The target was a pentapeptide repeat-containing protein from Chloroflexota.

Target sequence: MADQQILEFIRQQLFERWNEFRQEHSEEAIDLSQADLSETNLGKMNLIRADLRGTNLRSADLWEATLTGAYLMEANLSNANLVQANLSYADLSRADLRDAVLRGANLVGALLKDANLKGADLCGANLKDAIVTSAQLSQAQPLDECL

Starting minibinder sequence: SRRLPKELREKLLKMFYKFLEEVRGDEDEKRRNLVKFIDKMLGGFDKFKRIHPQFDSEISKLIEKGYKVQKRVLEGEISFDEAAEEVEEIINQL

The two are predicted to dock like this:
């Protein structure tokens, strides 16, 4: 399932080198589906259009990661750090986002059908055109206390 | 000054028409394959935008249109044929 080359970049924390590689190979598929990346540092990583279906990202650090168009169906993102992450047009259908920190995240056009947002911190997140219900959003932390 | 290279458009149109000739299966399978084609097209747009920053604004608009079509396909909002027409329109705006 998961691509061993990408996993090796993650294990070695070679994100700048990975991001440079991605600039030259942006049309190539990235398969991280079903991987266990829990509690892993993935900050600022270029994961544009990555296949992360069913991936365990529990408590992962995705601060400022670029996940535009990523496939995150059924991924576990509970307690993940997604501060300022770009999730525009990502498919988060049925993802577990309980207690995830999404402060300032870009969720423009994201698909959040059946995603679990209980306790998620969406302060400053951009939800323009996102597919999400009011019921789902009411599960998240109150937005009226954003600083 | 704002003209995009015709060669990229012609290459993508050739790739797209070949894709349309070869795609098989029921509606769900055709949609999945169209999503993959759109991913490849958007990756090409990302690369082109990086190489030719003078076209950043124009290509970024096309990238956004591509994601919007892809989202509607994934939601079942439009048919394969409708989405294919929109993809062709995006390529023709190059």

All structures and binding changes described here were computed, not measured.

The first mutant carried glutamine in place of the binder's Asp39 and leucine in place of Arg50. The predicted verdict was a greatly impaired binder. On the binder's second helix, Asp39 had rested against target Arg49 and hydrogen-bonded to target Tyr71, while Arg50 had bonded to the backbone of target Gln23. The mutant could not be placed reliably, so the starting design remained the current lead.

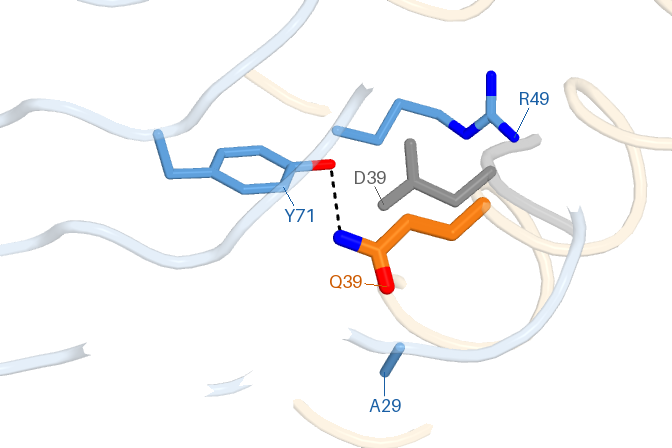
Glutamine (orange) in place of binder Asp39 (gray), with target Ala29, Arg49 and Tyr71 in blue. Each close-up shows one of several predicted models, with close polar atoms joined by dashes; the text counts only contacts that most of the models share.

Our model estimated that histidines in place of binder Gly43 and Gly44 sharply diminished binding. The backbone of Gly43 had hydrogen-bonded to target Ser26, whereas Gly44 had only grazed target Glu27. No convincing complex emerged. Crowding was a plausible cause, though either ring could have been responsible.

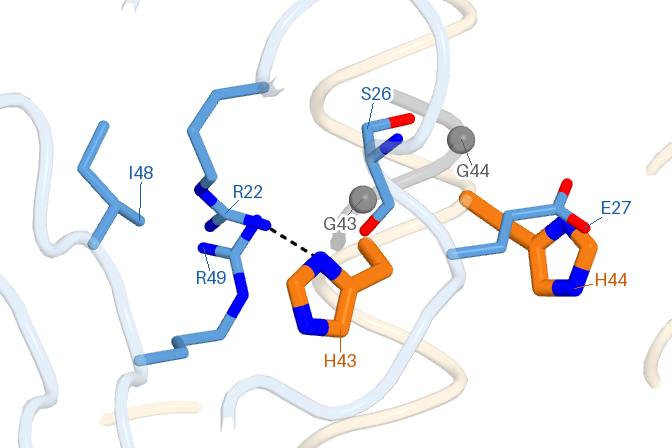
Histidines in place of binder Gly43 and Gly44, near target Ser26, Glu27 and Arg49.

Between the current lead and a mutant with lysine in place of Leu74, the better predicted binder was the mutant, which became the new lead. On the third helix, lysine lay against target Leu111 as leucine had. Binder Lys71 gained contact with target Tyr89, while binder Tyr67 lost touch with target Gly69 and binder Gln70 lost its hydrogen bond to target Tyr71. These exchanges did not clearly explain the gain, but a positive charge may have suited nearby target Asp91.

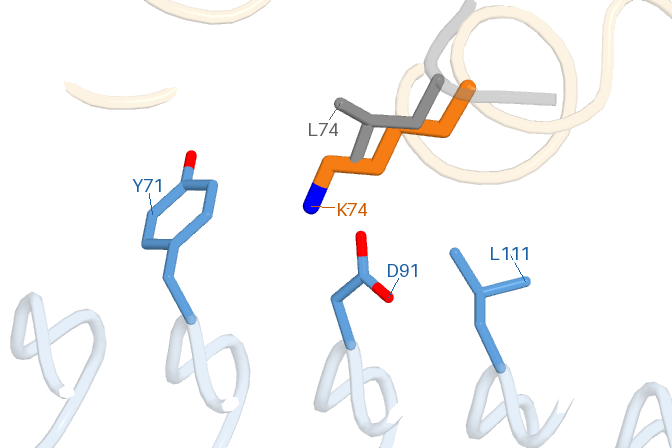
Lysine in place of binder Leu74, beside target Tyr71, Asp91 and Leu111.

With histidine in place of Arg50 and lysine in place of Tyr67, the binder was predicted to hold the target far more loosely. Tyr67 had hydrogen-bonded to target Arg49 and nestled against target Thr68 and Tyr89, and Arg50 had reached target Gln23. Without a dependable structure, the damage could not be traced to either loss.

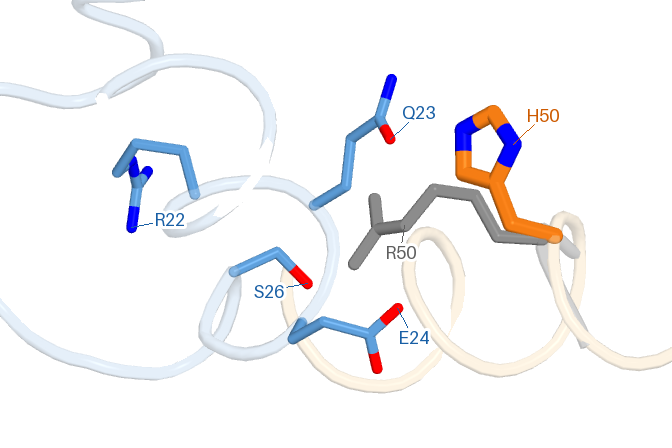
Histidine in place of binder Arg50, overlaid on the earlier pose near target Gln23 and Glu24.

Next came leucine in place of binder Arg50, with aspartate in place of Glu75. The computed verdict was a much poorer binder, with no trustworthy placement. Leucine could not reproduce arginine's hydrogen bond to target Gln23, and the shorter aspartate may have failed to reach target Leu111 as glutamate had.

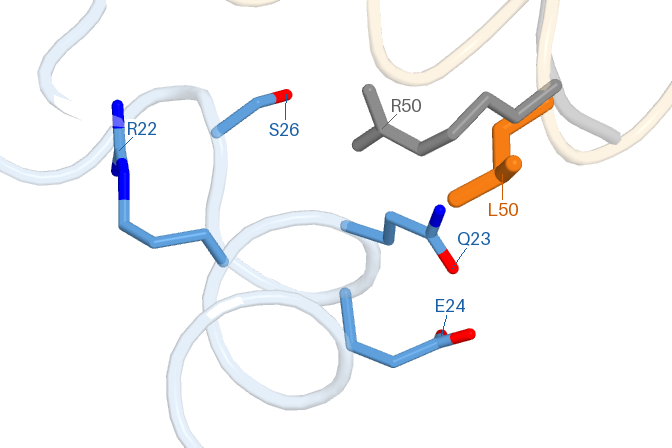
Leucine in place of binder Arg50, overlaid on the earlier pose near target Gln23, Glu24 and Ser26.

The model estimated that valine in place of binder Tyr67 greatly weakened binding, and it found no reliable arrangement for the complex. Valine lacked both the hydroxyl for bonding to target Arg49 and the broad ring that had met target Thr68 and Tyr89. Made alone, this mutation showed that the tyrosine mattered, though not which of its features mattered most.

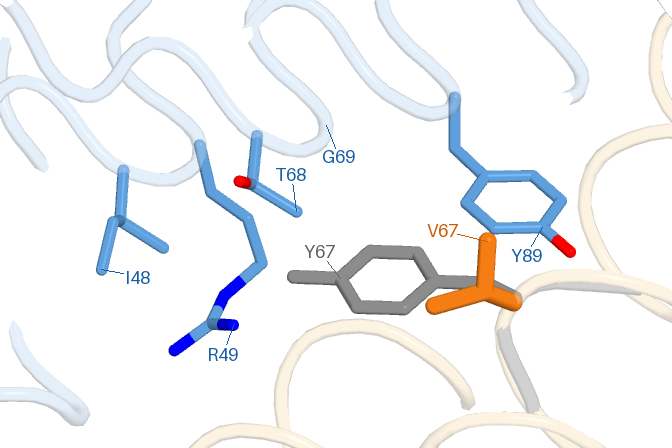
Valine in place of binder Tyr67, overlaid on the earlier pose among target Arg49, Thr68, Gly69 and Tyr89.

Set against the current lead, a mutant with histidine in place of Gly44 and arginine in place of Ile51 was by far the better predicted binder, and both mutations were kept. His44 settled against target Glu27, and binder Asp39 gained a backbone hydrogen bond with target Arg49. Arg51, like the isoleucine, made no lasting contact at this stage. Neither mutation could be credited alone, but the tolerance for His44 cast suspicion on position 43 in the earlier double-histidine mutant.

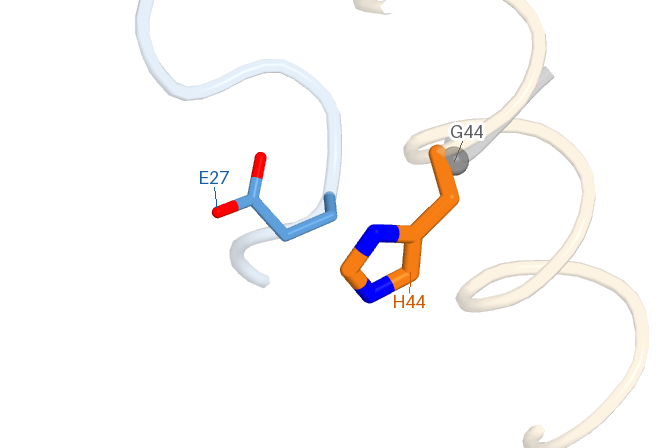
Histidine in place of binder Gly44, next to target Glu27.

As for glycine in place of binder Asp39 with glutamine in place of Lys74, modelled binding was far looser, and the binder's position was uncertain. Glycine removed the side chain that had engaged target Arg49 and Tyr71, and may also have destabilized the helix. Glutamine removed the charge from a residue touching target Leu111. Either could have contributed.

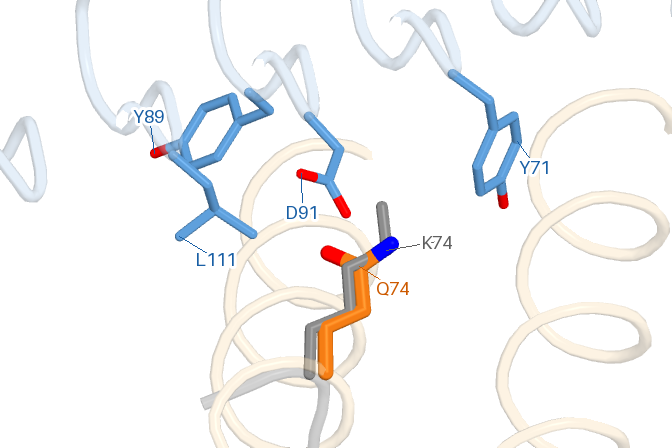
Glutamine in place of binder Lys74, overlaid on the earlier pose near target Tyr71, Asp91 and Leu111.

For tyrosine in place of binder Arg50, the predicted verdict was an improved binder, and this mutant became the current lead. Arginine had by then only been leaning on target Gln23, without its original hydrogen bond. Tyrosine covered both Gln23 and its neighbor Glu24, suggesting that a flat ring fitted this helical patch of the target better.

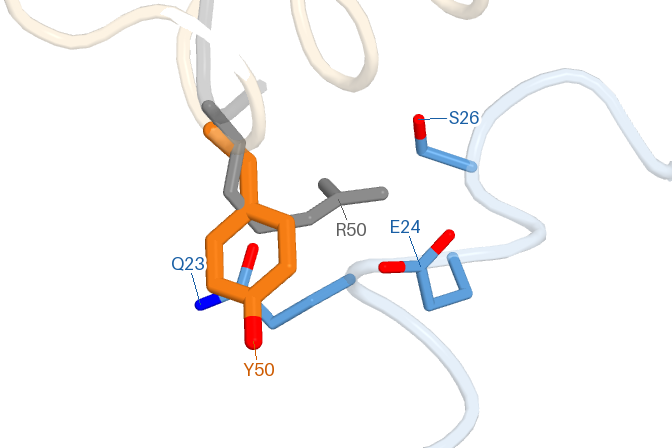
Tyrosine in place of binder Arg50, with target Gln23, Glu24 and Ser26.

By our model's estimate, aspartate in place of binder Leu42 and methionine in place of Lys74 severely reduced binding. Leu42 had pressed against target Arg49, and Lys74 against target Tyr71 and Leu111. An acid might look like a natural partner for arginine, but binder Asp46 already played that role, and leucine's nonpolar contact may have been more useful. With paired mutations and no credible structure, this remained a guess.

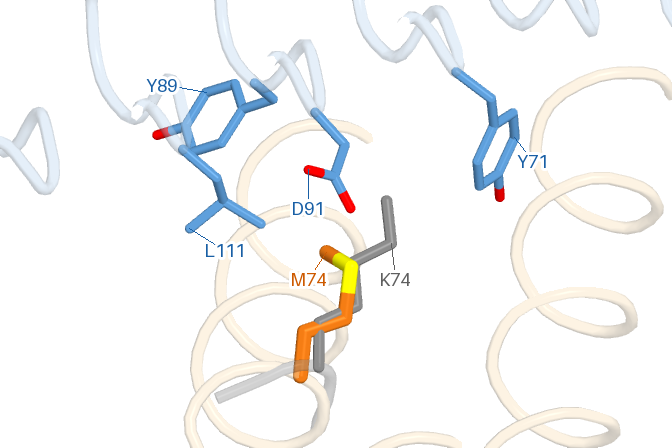
Methionine in place of binder Lys74, overlaid on the earlier pose near target Tyr71, Asp91 and Leu111.

Of the current lead and a mutant with tyrosine in place of Gly43, the lead was predicted to bind far better. Tyrosine touched target Ser26 and Glu27, but the binder shifted and glycine's backbone hydrogen bond to Ser26 disappeared. Binder His44 came away from Glu27, and binder Lys47 lost its hold on target Glu24 and Ser26. Glycine's small size had apparently allowed the helix to approach this loop closely.

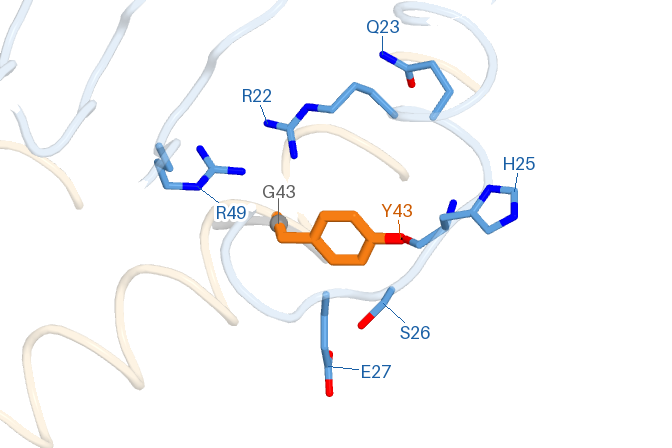
Tyrosine in place of binder Gly43, near target Ser26, Glu27 and Arg49.

With tryptophan in place of Lys68, the binder was expected to bind about as well as the current lead, and the mutation was not kept. Lysine had contacted target Tyr89, whereas tryptophan lay against target Asp129. The trade seemed roughly even.

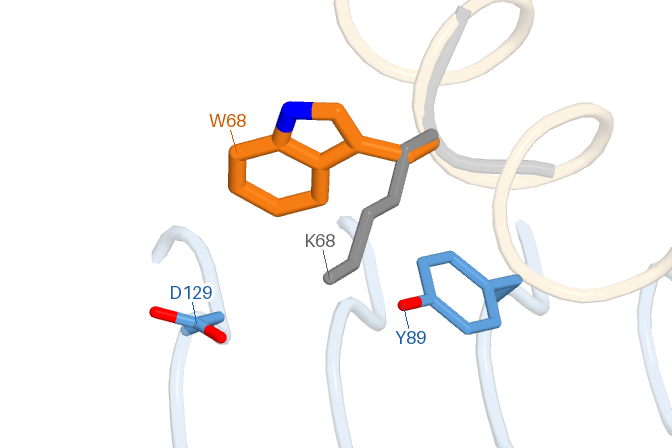
Tryptophan in place of binder Lys68, with target Tyr89 and Asp129.

Another mutant had glutamate in place of binder Lys74. The computed verdict was a badly impaired binder with no well-defined position on the target. Lysine had lain across target Tyr71 and Leu111, near target Asp91. Since neutral leucine had been tolerated and lysine preferred, repulsion between glutamate and Asp91 was a reasonable inference.

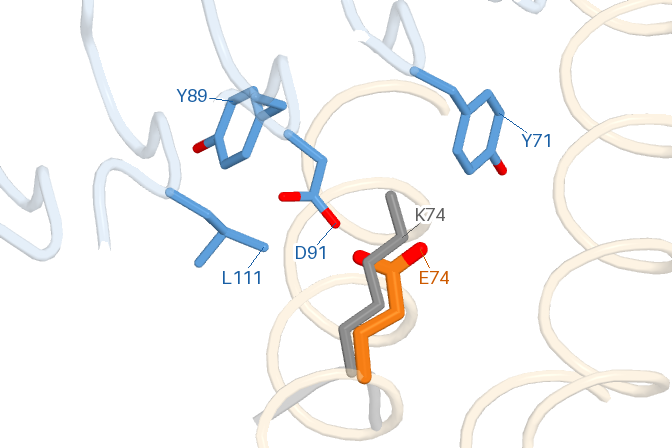
Glutamate in place of binder Lys74, overlaid on the earlier pose near target Tyr71, Asp91 and Leu111.

The model estimated that glycine in place of binder Gln70 and isoleucine in place of Glu75 left binding essentially unchanged, so the current lead stayed. Gln70 had merely brushed target Tyr71, leaving glycine little to lose. Isoleucine kept glutamate's contact with target Leu111, though not with target Ile131.

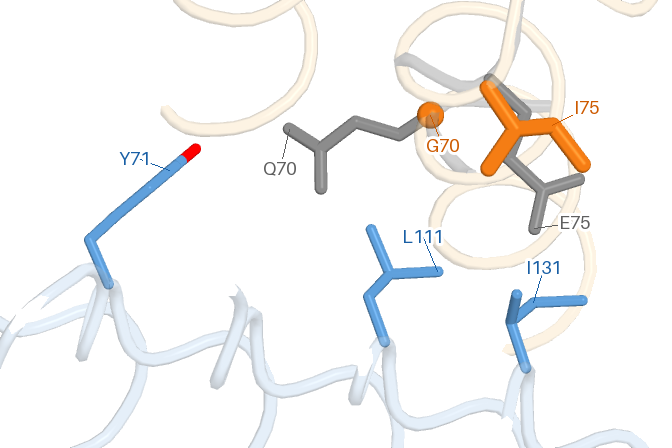
Glycine in place of binder Gln70 and isoleucine in place of Glu75, with target Tyr71, Leu111 and Ile131.

Between the current lead and a mutant with tryptophan in place of Asp39, the lead was much the stronger predicted binder. Tryptophan still touched target Arg49 and Tyr71 and bonded to the Arg49 backbone, and binder Lys74 even gained a salt bridge with target Asp91. However, the hydrogen bond to Tyr71 was gone, as was the negative charge beside Arg49. Those losses may have outweighed the new contacts.

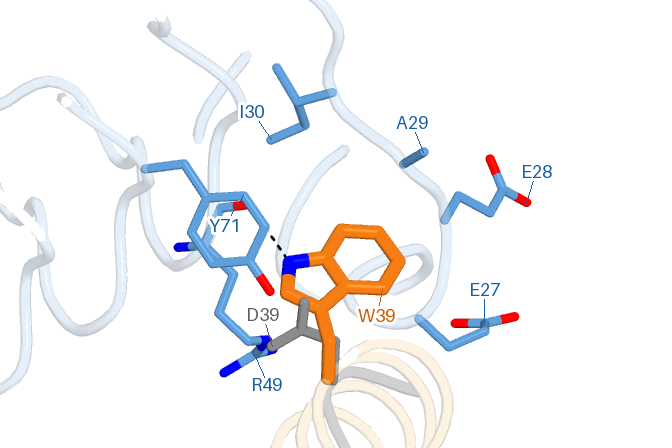
Tryptophan in place of binder Asp39, near target Ala29, Arg49 and Tyr71.

The best design of the series therefore carried histidine in place of Gly44, tyrosine in place of Arg50, arginine in place of Ile51 and lysine in place of Leu74. It was predicted to bind far better than the start, through a confidently modelled interface.

Final sequence: SRRLPKELREKLLKMFYKFLEEVRGDEDEKRRNLVKFIDKMLGHFDKFKYRHPQFDSEISKLIEKGYKVQKRVKEGEISFDEAAEEVEEIINQL

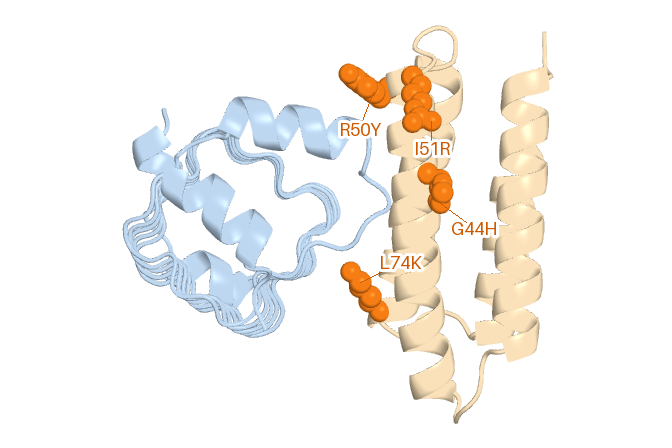
The final complex, with the target pale blue, the binder pale orange and side chains that differ from the start as orange spheres.

On the binder's second helix, the predictions favored surrounding target Arg49 with the nonpolar Leu42, a salt bridge from Asp46, and the small acid Asp39, which also bonded to target Tyr71. They favored glycine at 43 against target Ser26 and an aromatic ring at 50 over target Gln23 and Glu24. Binder His44 and Arg51, supported only as a pair, faced an acidic patch: in the final complex, His44 touched target Glu27, while Arg51 and binder Lys47 formed salt bridges with target Glu24 and Glu27, respectively.

On the third helix, the predictions favored tyrosine at 67, spanning target Arg49 and Tyr89, and a long, positive side chain at 74, joining binder Lys71 against target Leu111. Binder positions 68, 70 and 75 tolerated tryptophan, glycine and isoleucine, respectively, without gain. The clearest things to avoid were bulk at 39 or 43, a small aliphatic residue at 67 and a negative charge at 74.